Sequence variants of a minibinder against a bacterial Nudix hydrolase domain

The target was a bacterial Nudix hydrolase domain-containing protein.

Target sequence: MNWQPPKTPYLTVDCIIRYKQGIVLIQRRHPPEGWALPGGFCEIGETVEDAVRRETREETGLELEGLKQFRVYSDPGRDSRFHSVSVVYTADGKGVLRGGSDAKVARVFKLDELPEEICFDHREIIEDYATCSAGL

Starting minibinder sequence: MTLEEEYEKLKKRADKLKARYDEILEKAFEEFKKEYGEDKAEELMSYYDMIIFMAASVKFKLNELKEGKIPAEELEKALDDFEKKMNQ

All structures and effects were computed rather than measured, with each effect taken from a comparison of predicted interfaces.

In round 1, the binder mutations E42D/F53T were predicted to be highly unfavorable for binding. In the parent, both residues lay on helix 2, where E42 rested against target K20 and hydrogen-bonded to target Q21, while F53 nestled among target L111, Y129, S133 and A134. The variant could not be placed reliably on the target. Both side chains had become shorter, and their shares of the loss could not be separated.

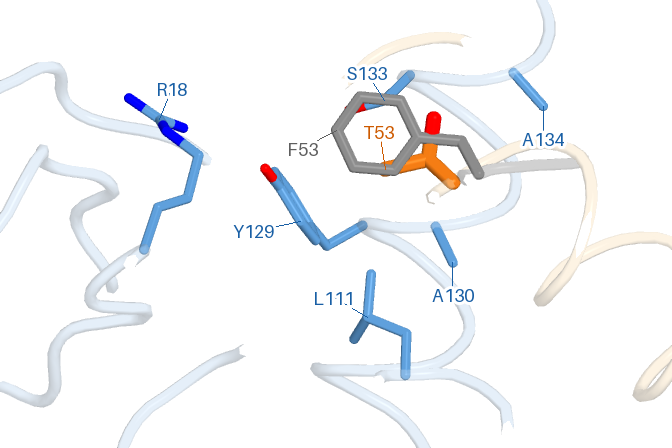
F53T, with the old side chain in gray, the new one in orange, and target residues including L111, Y129, S133 and A134 in blue. Each close-up shows one of several predicted models, with close polar atoms joined by dashes; only those that persist from model to model count as bonds in the text.

When F53D was modeled in round 2, the complex was greatly destabilized, and no dependable binding geometry emerged. Aspartate is short and charged, so it probably could not replace a phenyl ring against the largely nonpolar surface around target L111, Y129 and A134.

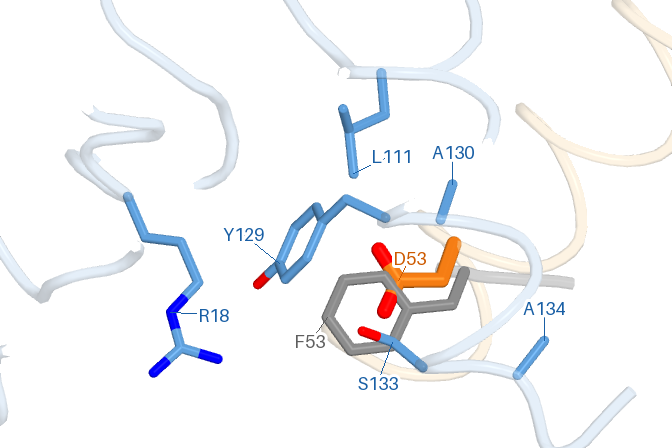
F53D overlaid on the parent's pose, near target L111, Y129, S133 and A134.

In round 3, F29K/F60M sharply lowered predicted binding. Binder F29, on helix 1, had only grazed target Q21, whereas F60, on helix 2, had lain against target L114, E127 and A130. The variant's placement was uncertain. Losing the F60 ring may have cost packing, but lysine at position 29 could also have disturbed the binder's own fold.

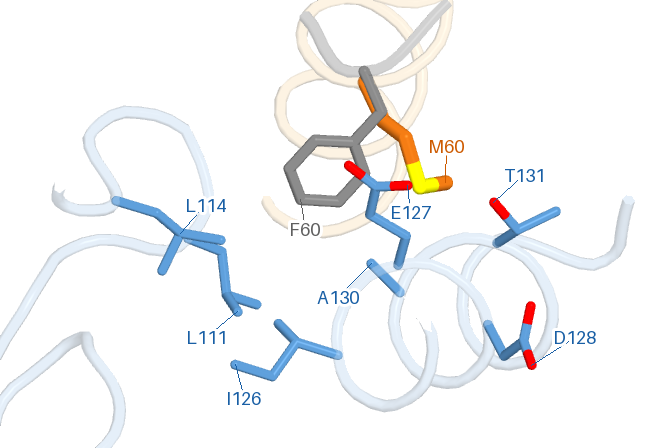
F60M overlaid on the parent's pose, with target residues including L114, E127 and A130.

F53H, in round 4, was computed to be strongly unfavorable for binding, and its contacts could not be assigned with confidence. Histidine retains a flat ring but is smaller and more polar than phenylalanine, suggesting that the patch around target L111 and Y129 needed hydrophobic bulk as well as ring shape.

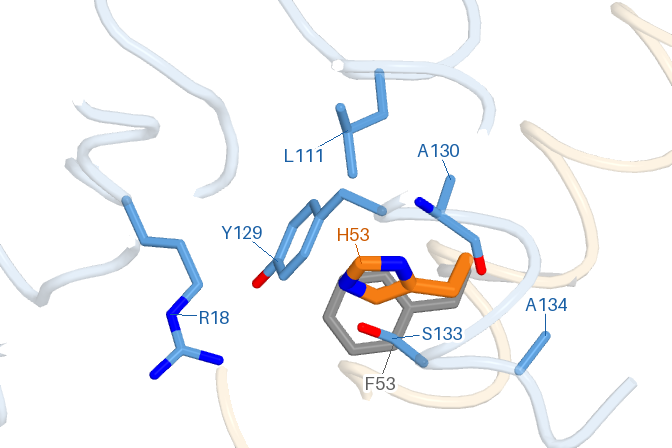
F53H superimposed on the parent's pose, beside target L111, Y129, S133 and A134.

When E64K was modeled in round 5, the stability of the complex was essentially unaffected. On binder helix 2, E64 had placed a negative charge near target E127, and lysine turned that pairing into a salt bridge. The contacts did not explain the lack of benefit, although exposed salt bridges often contribute little. The mutation was not kept in this round.

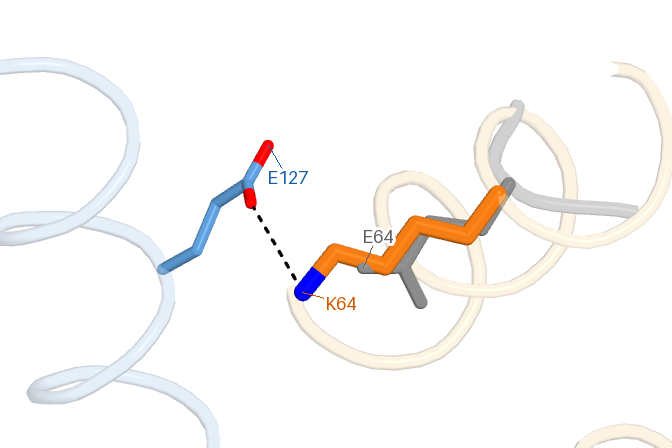
E64K beside target E127.

In round 6, F53W/S57Q greatly reduced predicted binding. Binder S57, one helical turn from F53, had made only glancing contact with target T131 and L136. No trustworthy arrangement was found for the variant. Two larger side chains may have crowded this face of the helix, though neither could be blamed individually.

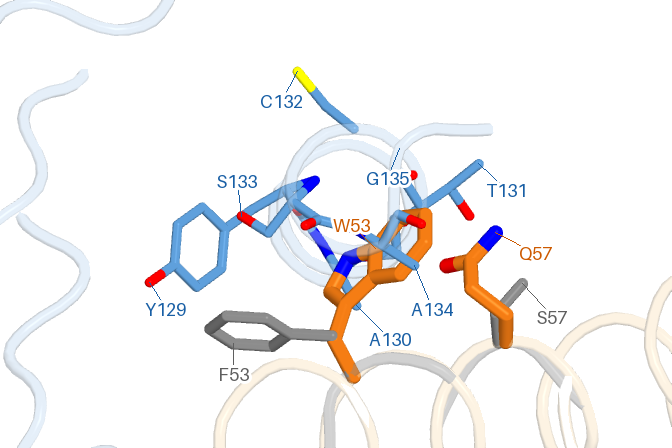
F53W/S57Q overlaid on the parent's pose, with target residues including Y129, A130, T131, S133 and A134.

E42L, in round 7, was predicted to be unfavorable for binding. Leucine preserved the packing against target K20 but lost the hydrogen bond to target Q21. This polar loop probably suited glutamate better, since a carboxylate can accept hydrogen bonds and complement a nearby lysine.

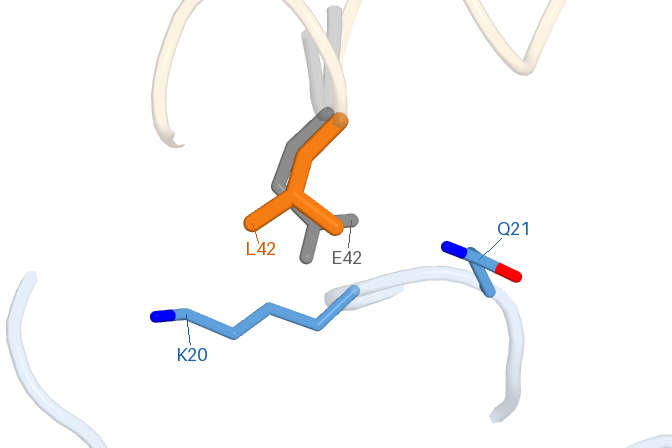
E42L next to target K20 and Q21.

Modeling F53Y in round 8 gave a less stable complex. Tyrosine kept the contacts with target L111, Y129, S133 and A134 and even added a hydrogen bond to Y129. A hydroxyl group gives up water on entering an interface, and the new bond may not have repaid that cost.

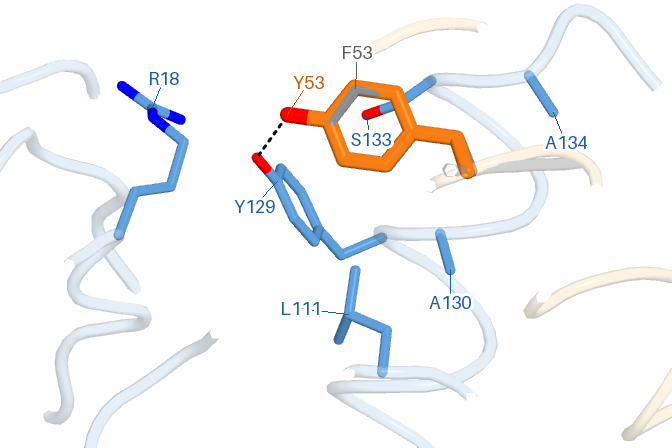
F53Y among target L111, Y129, S133 and A134.

In round 9, A56R lowered predicted binding by a wide margin. The small A56, on binder helix 2, had fitted against target L111 and D112, and the arginine variant had no reliable docked position. Although D112 offered an opposite charge, there was probably too little room for so long a side chain. The starting design remained the parent.

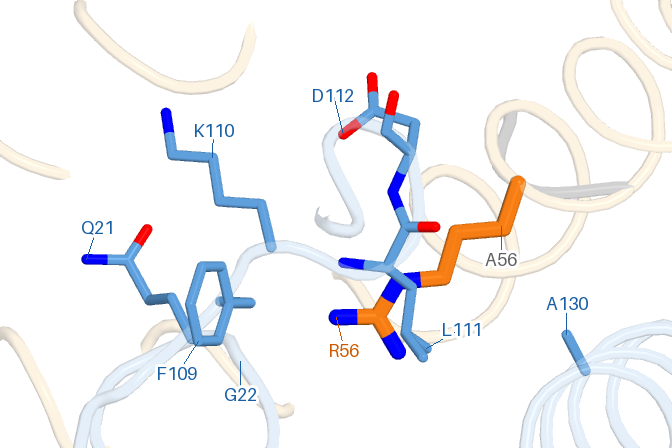
A56R laid over the parent's pose, with target residues including K110, L111 and D112.

K59R, in round 10, was predicted to be highly favorable for binding. Like lysine, arginine at this helix 2 position leaned on target D112, while elsewhere binder M50 gained contact with target L136. The broad guanidinium group may have suited the acidic loop better, but no new salt bridge appeared, and the contacts did not fully explain so large a gain. This variant became the parent.

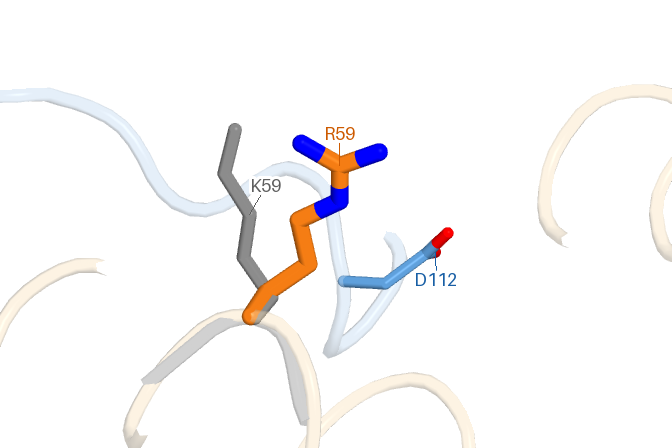
K59R beside target D112.

When L3K/E64K was modeled in round 11, the complex was stabilized. Position 3, on binder helix 1, had no lasting contact with the target before or after. Binder K64 replaced a like-charge pairing with a salt bridge to target E127, and binder M50 lost its contact with target L136. The bridge was a plausible contributor, but E64K alone had been neutral in an earlier parent, so the gain could be assigned only to the pair. Both mutations were carried forward.

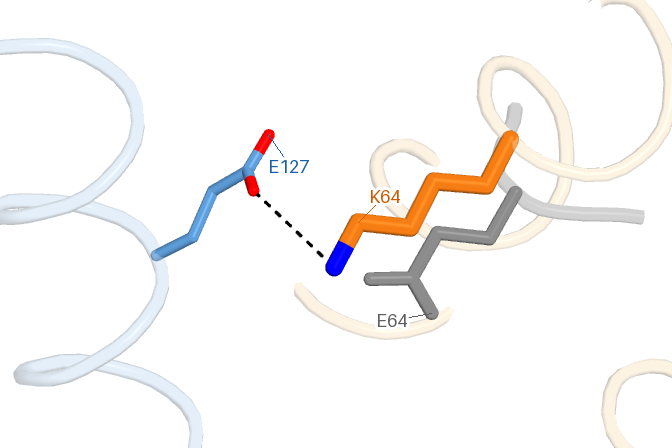
E64K, from the L3K/E64K variant, with target E127.

In round 12, F60L markedly weakened predicted binding. Leucine still met target E127 but no longer reached target L114 or A130, and binder F53 also lost contact with A130. Hydrophobicity alone was apparently insufficient, with the breadth of the phenyl ring needed to span this surface.

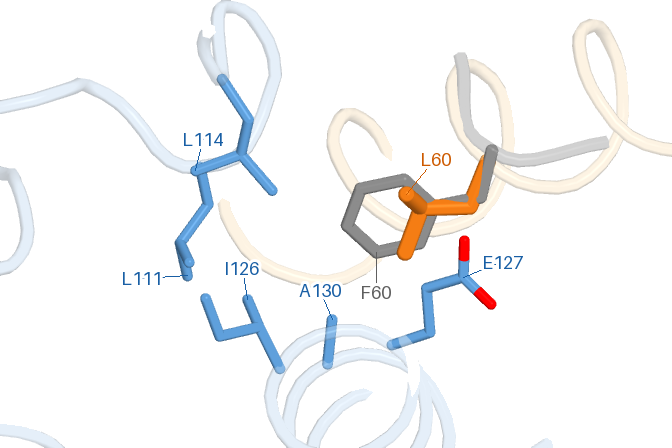
F60L with target L111, L114, I126, E127 and A130.

F60K, in round 13, was computed to be very unfavorable for binding, and the variant's position on the target was unresolved. Lysine could in principle have paired with target E127, but a flexible, charged chain was probably a poor cover for target L114 and A130. The parent kept F60.

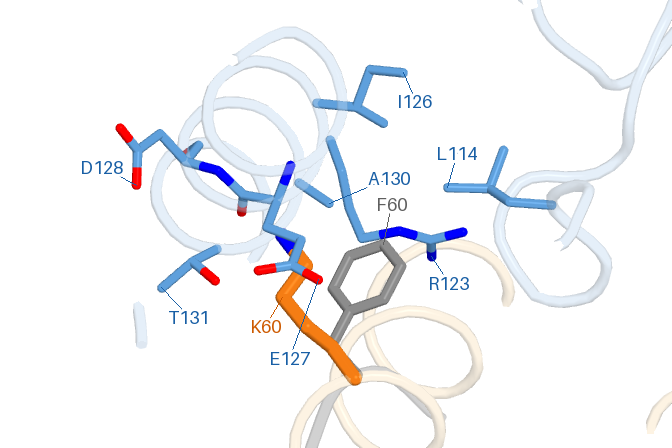
F60K superimposed on the parent's pose, with target residues including L114, E127 and A130.

With I52V modeled in round 14, the complex was about as stable as before. Both side chains, on binder helix 2, only brushed target L111, so removing one methyl group presumably changed little at the interface. The mutation was not retained.

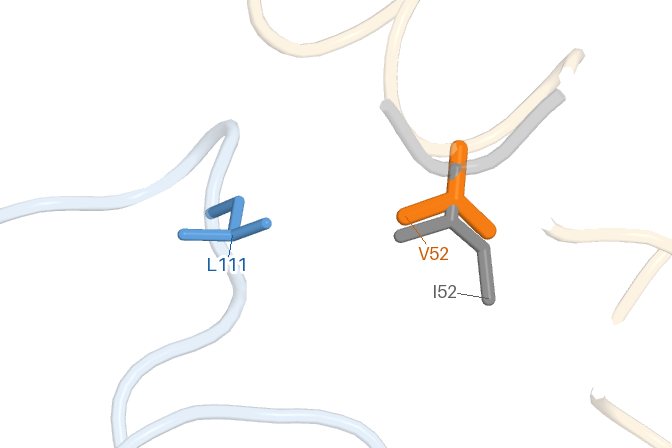
I52V near target L111.

In round 15, S57I raised predicted binding. In the parent, this helix 2 serine had lightly touched only target L136, whereas isoleucine skimmed target A130, T131, A134 and L136. Each contact was faint, but together they may have covered more of this mostly nonpolar patch. The variant became the new parent.

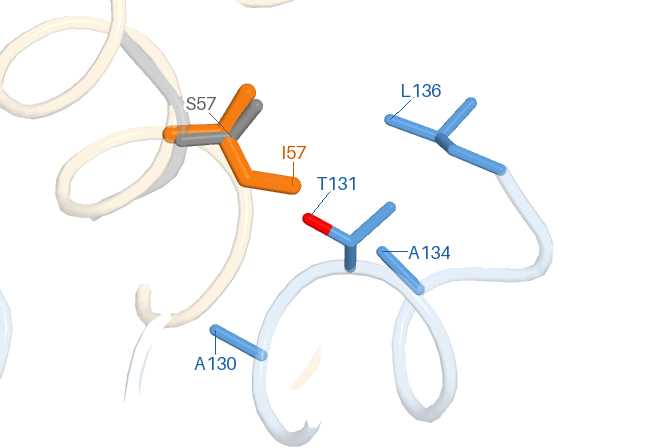
S57I with target A130, T131, A134 and L136.

Y21K, in round 16, was predicted to be neutral for binding. On binder helix 1, tyrosine had made marginal contact with target D112, and lysine formed a salt bridge to it. Binder I57 also settled against target A130. These added contacts brought no clear benefit, for reasons the structure did not reveal, and the mutation was not kept.

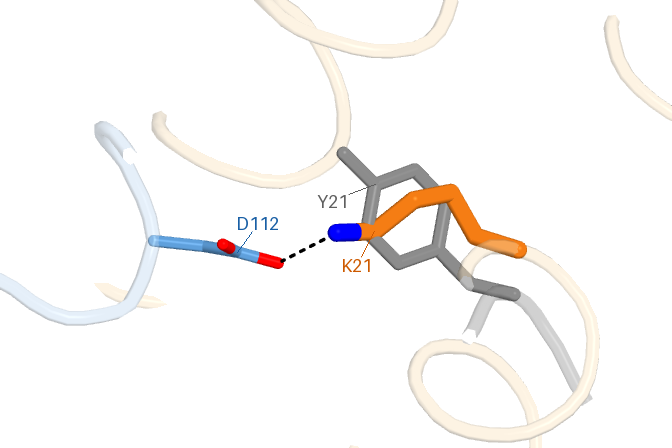
Y21K beside target D112.

The best design overall carried L3K/S57I/K59R/E64K. Its interface was modeled with confidence, and it was predicted to bind far better than the starting design.

Final minibinder sequence: MTKEEEYEKLKKRADKLKARYDEILEKAFEEFKKEYGEDKAEELMSYYDMIIFMAAIVRFKLNKLKEGKIPAEELEKALDDFEKKMNQ

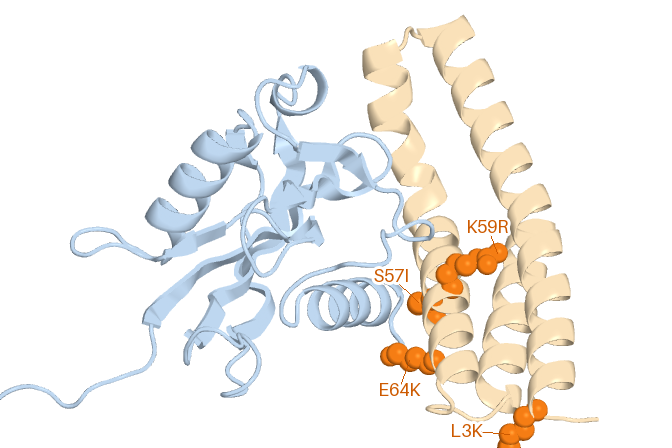
The whole final complex, with the target in pale blue, the binder in pale orange, and side chains that differ from the start as orange spheres.

Against this target, the predictions favored a binder helix presenting two phenylalanines: F53 against target L111, Y129, A130 and S133, and F60 against target L114, E127 and A130. Every variant that replaced either one fared worse, whether the substitute was charged, aliphatic or another aromatic. Between them, the models preferred a small alanine at binder position 56, against target L111, with arginine to be avoided there, and nonpolar isoleucine over serine at position 57.

Around this core, the predictions favored arginine at binder position 59 against target D112, and glutamate over leucine at position 42 beside target K20. The best design also paired binder K18 with target D112 and E113, and binder K64 with target E127. An added salt bridge or hydrogen bond did not by itself ensure better predicted binding, however, so the models favored complementing these acidic residues while keeping the aromatic core intact.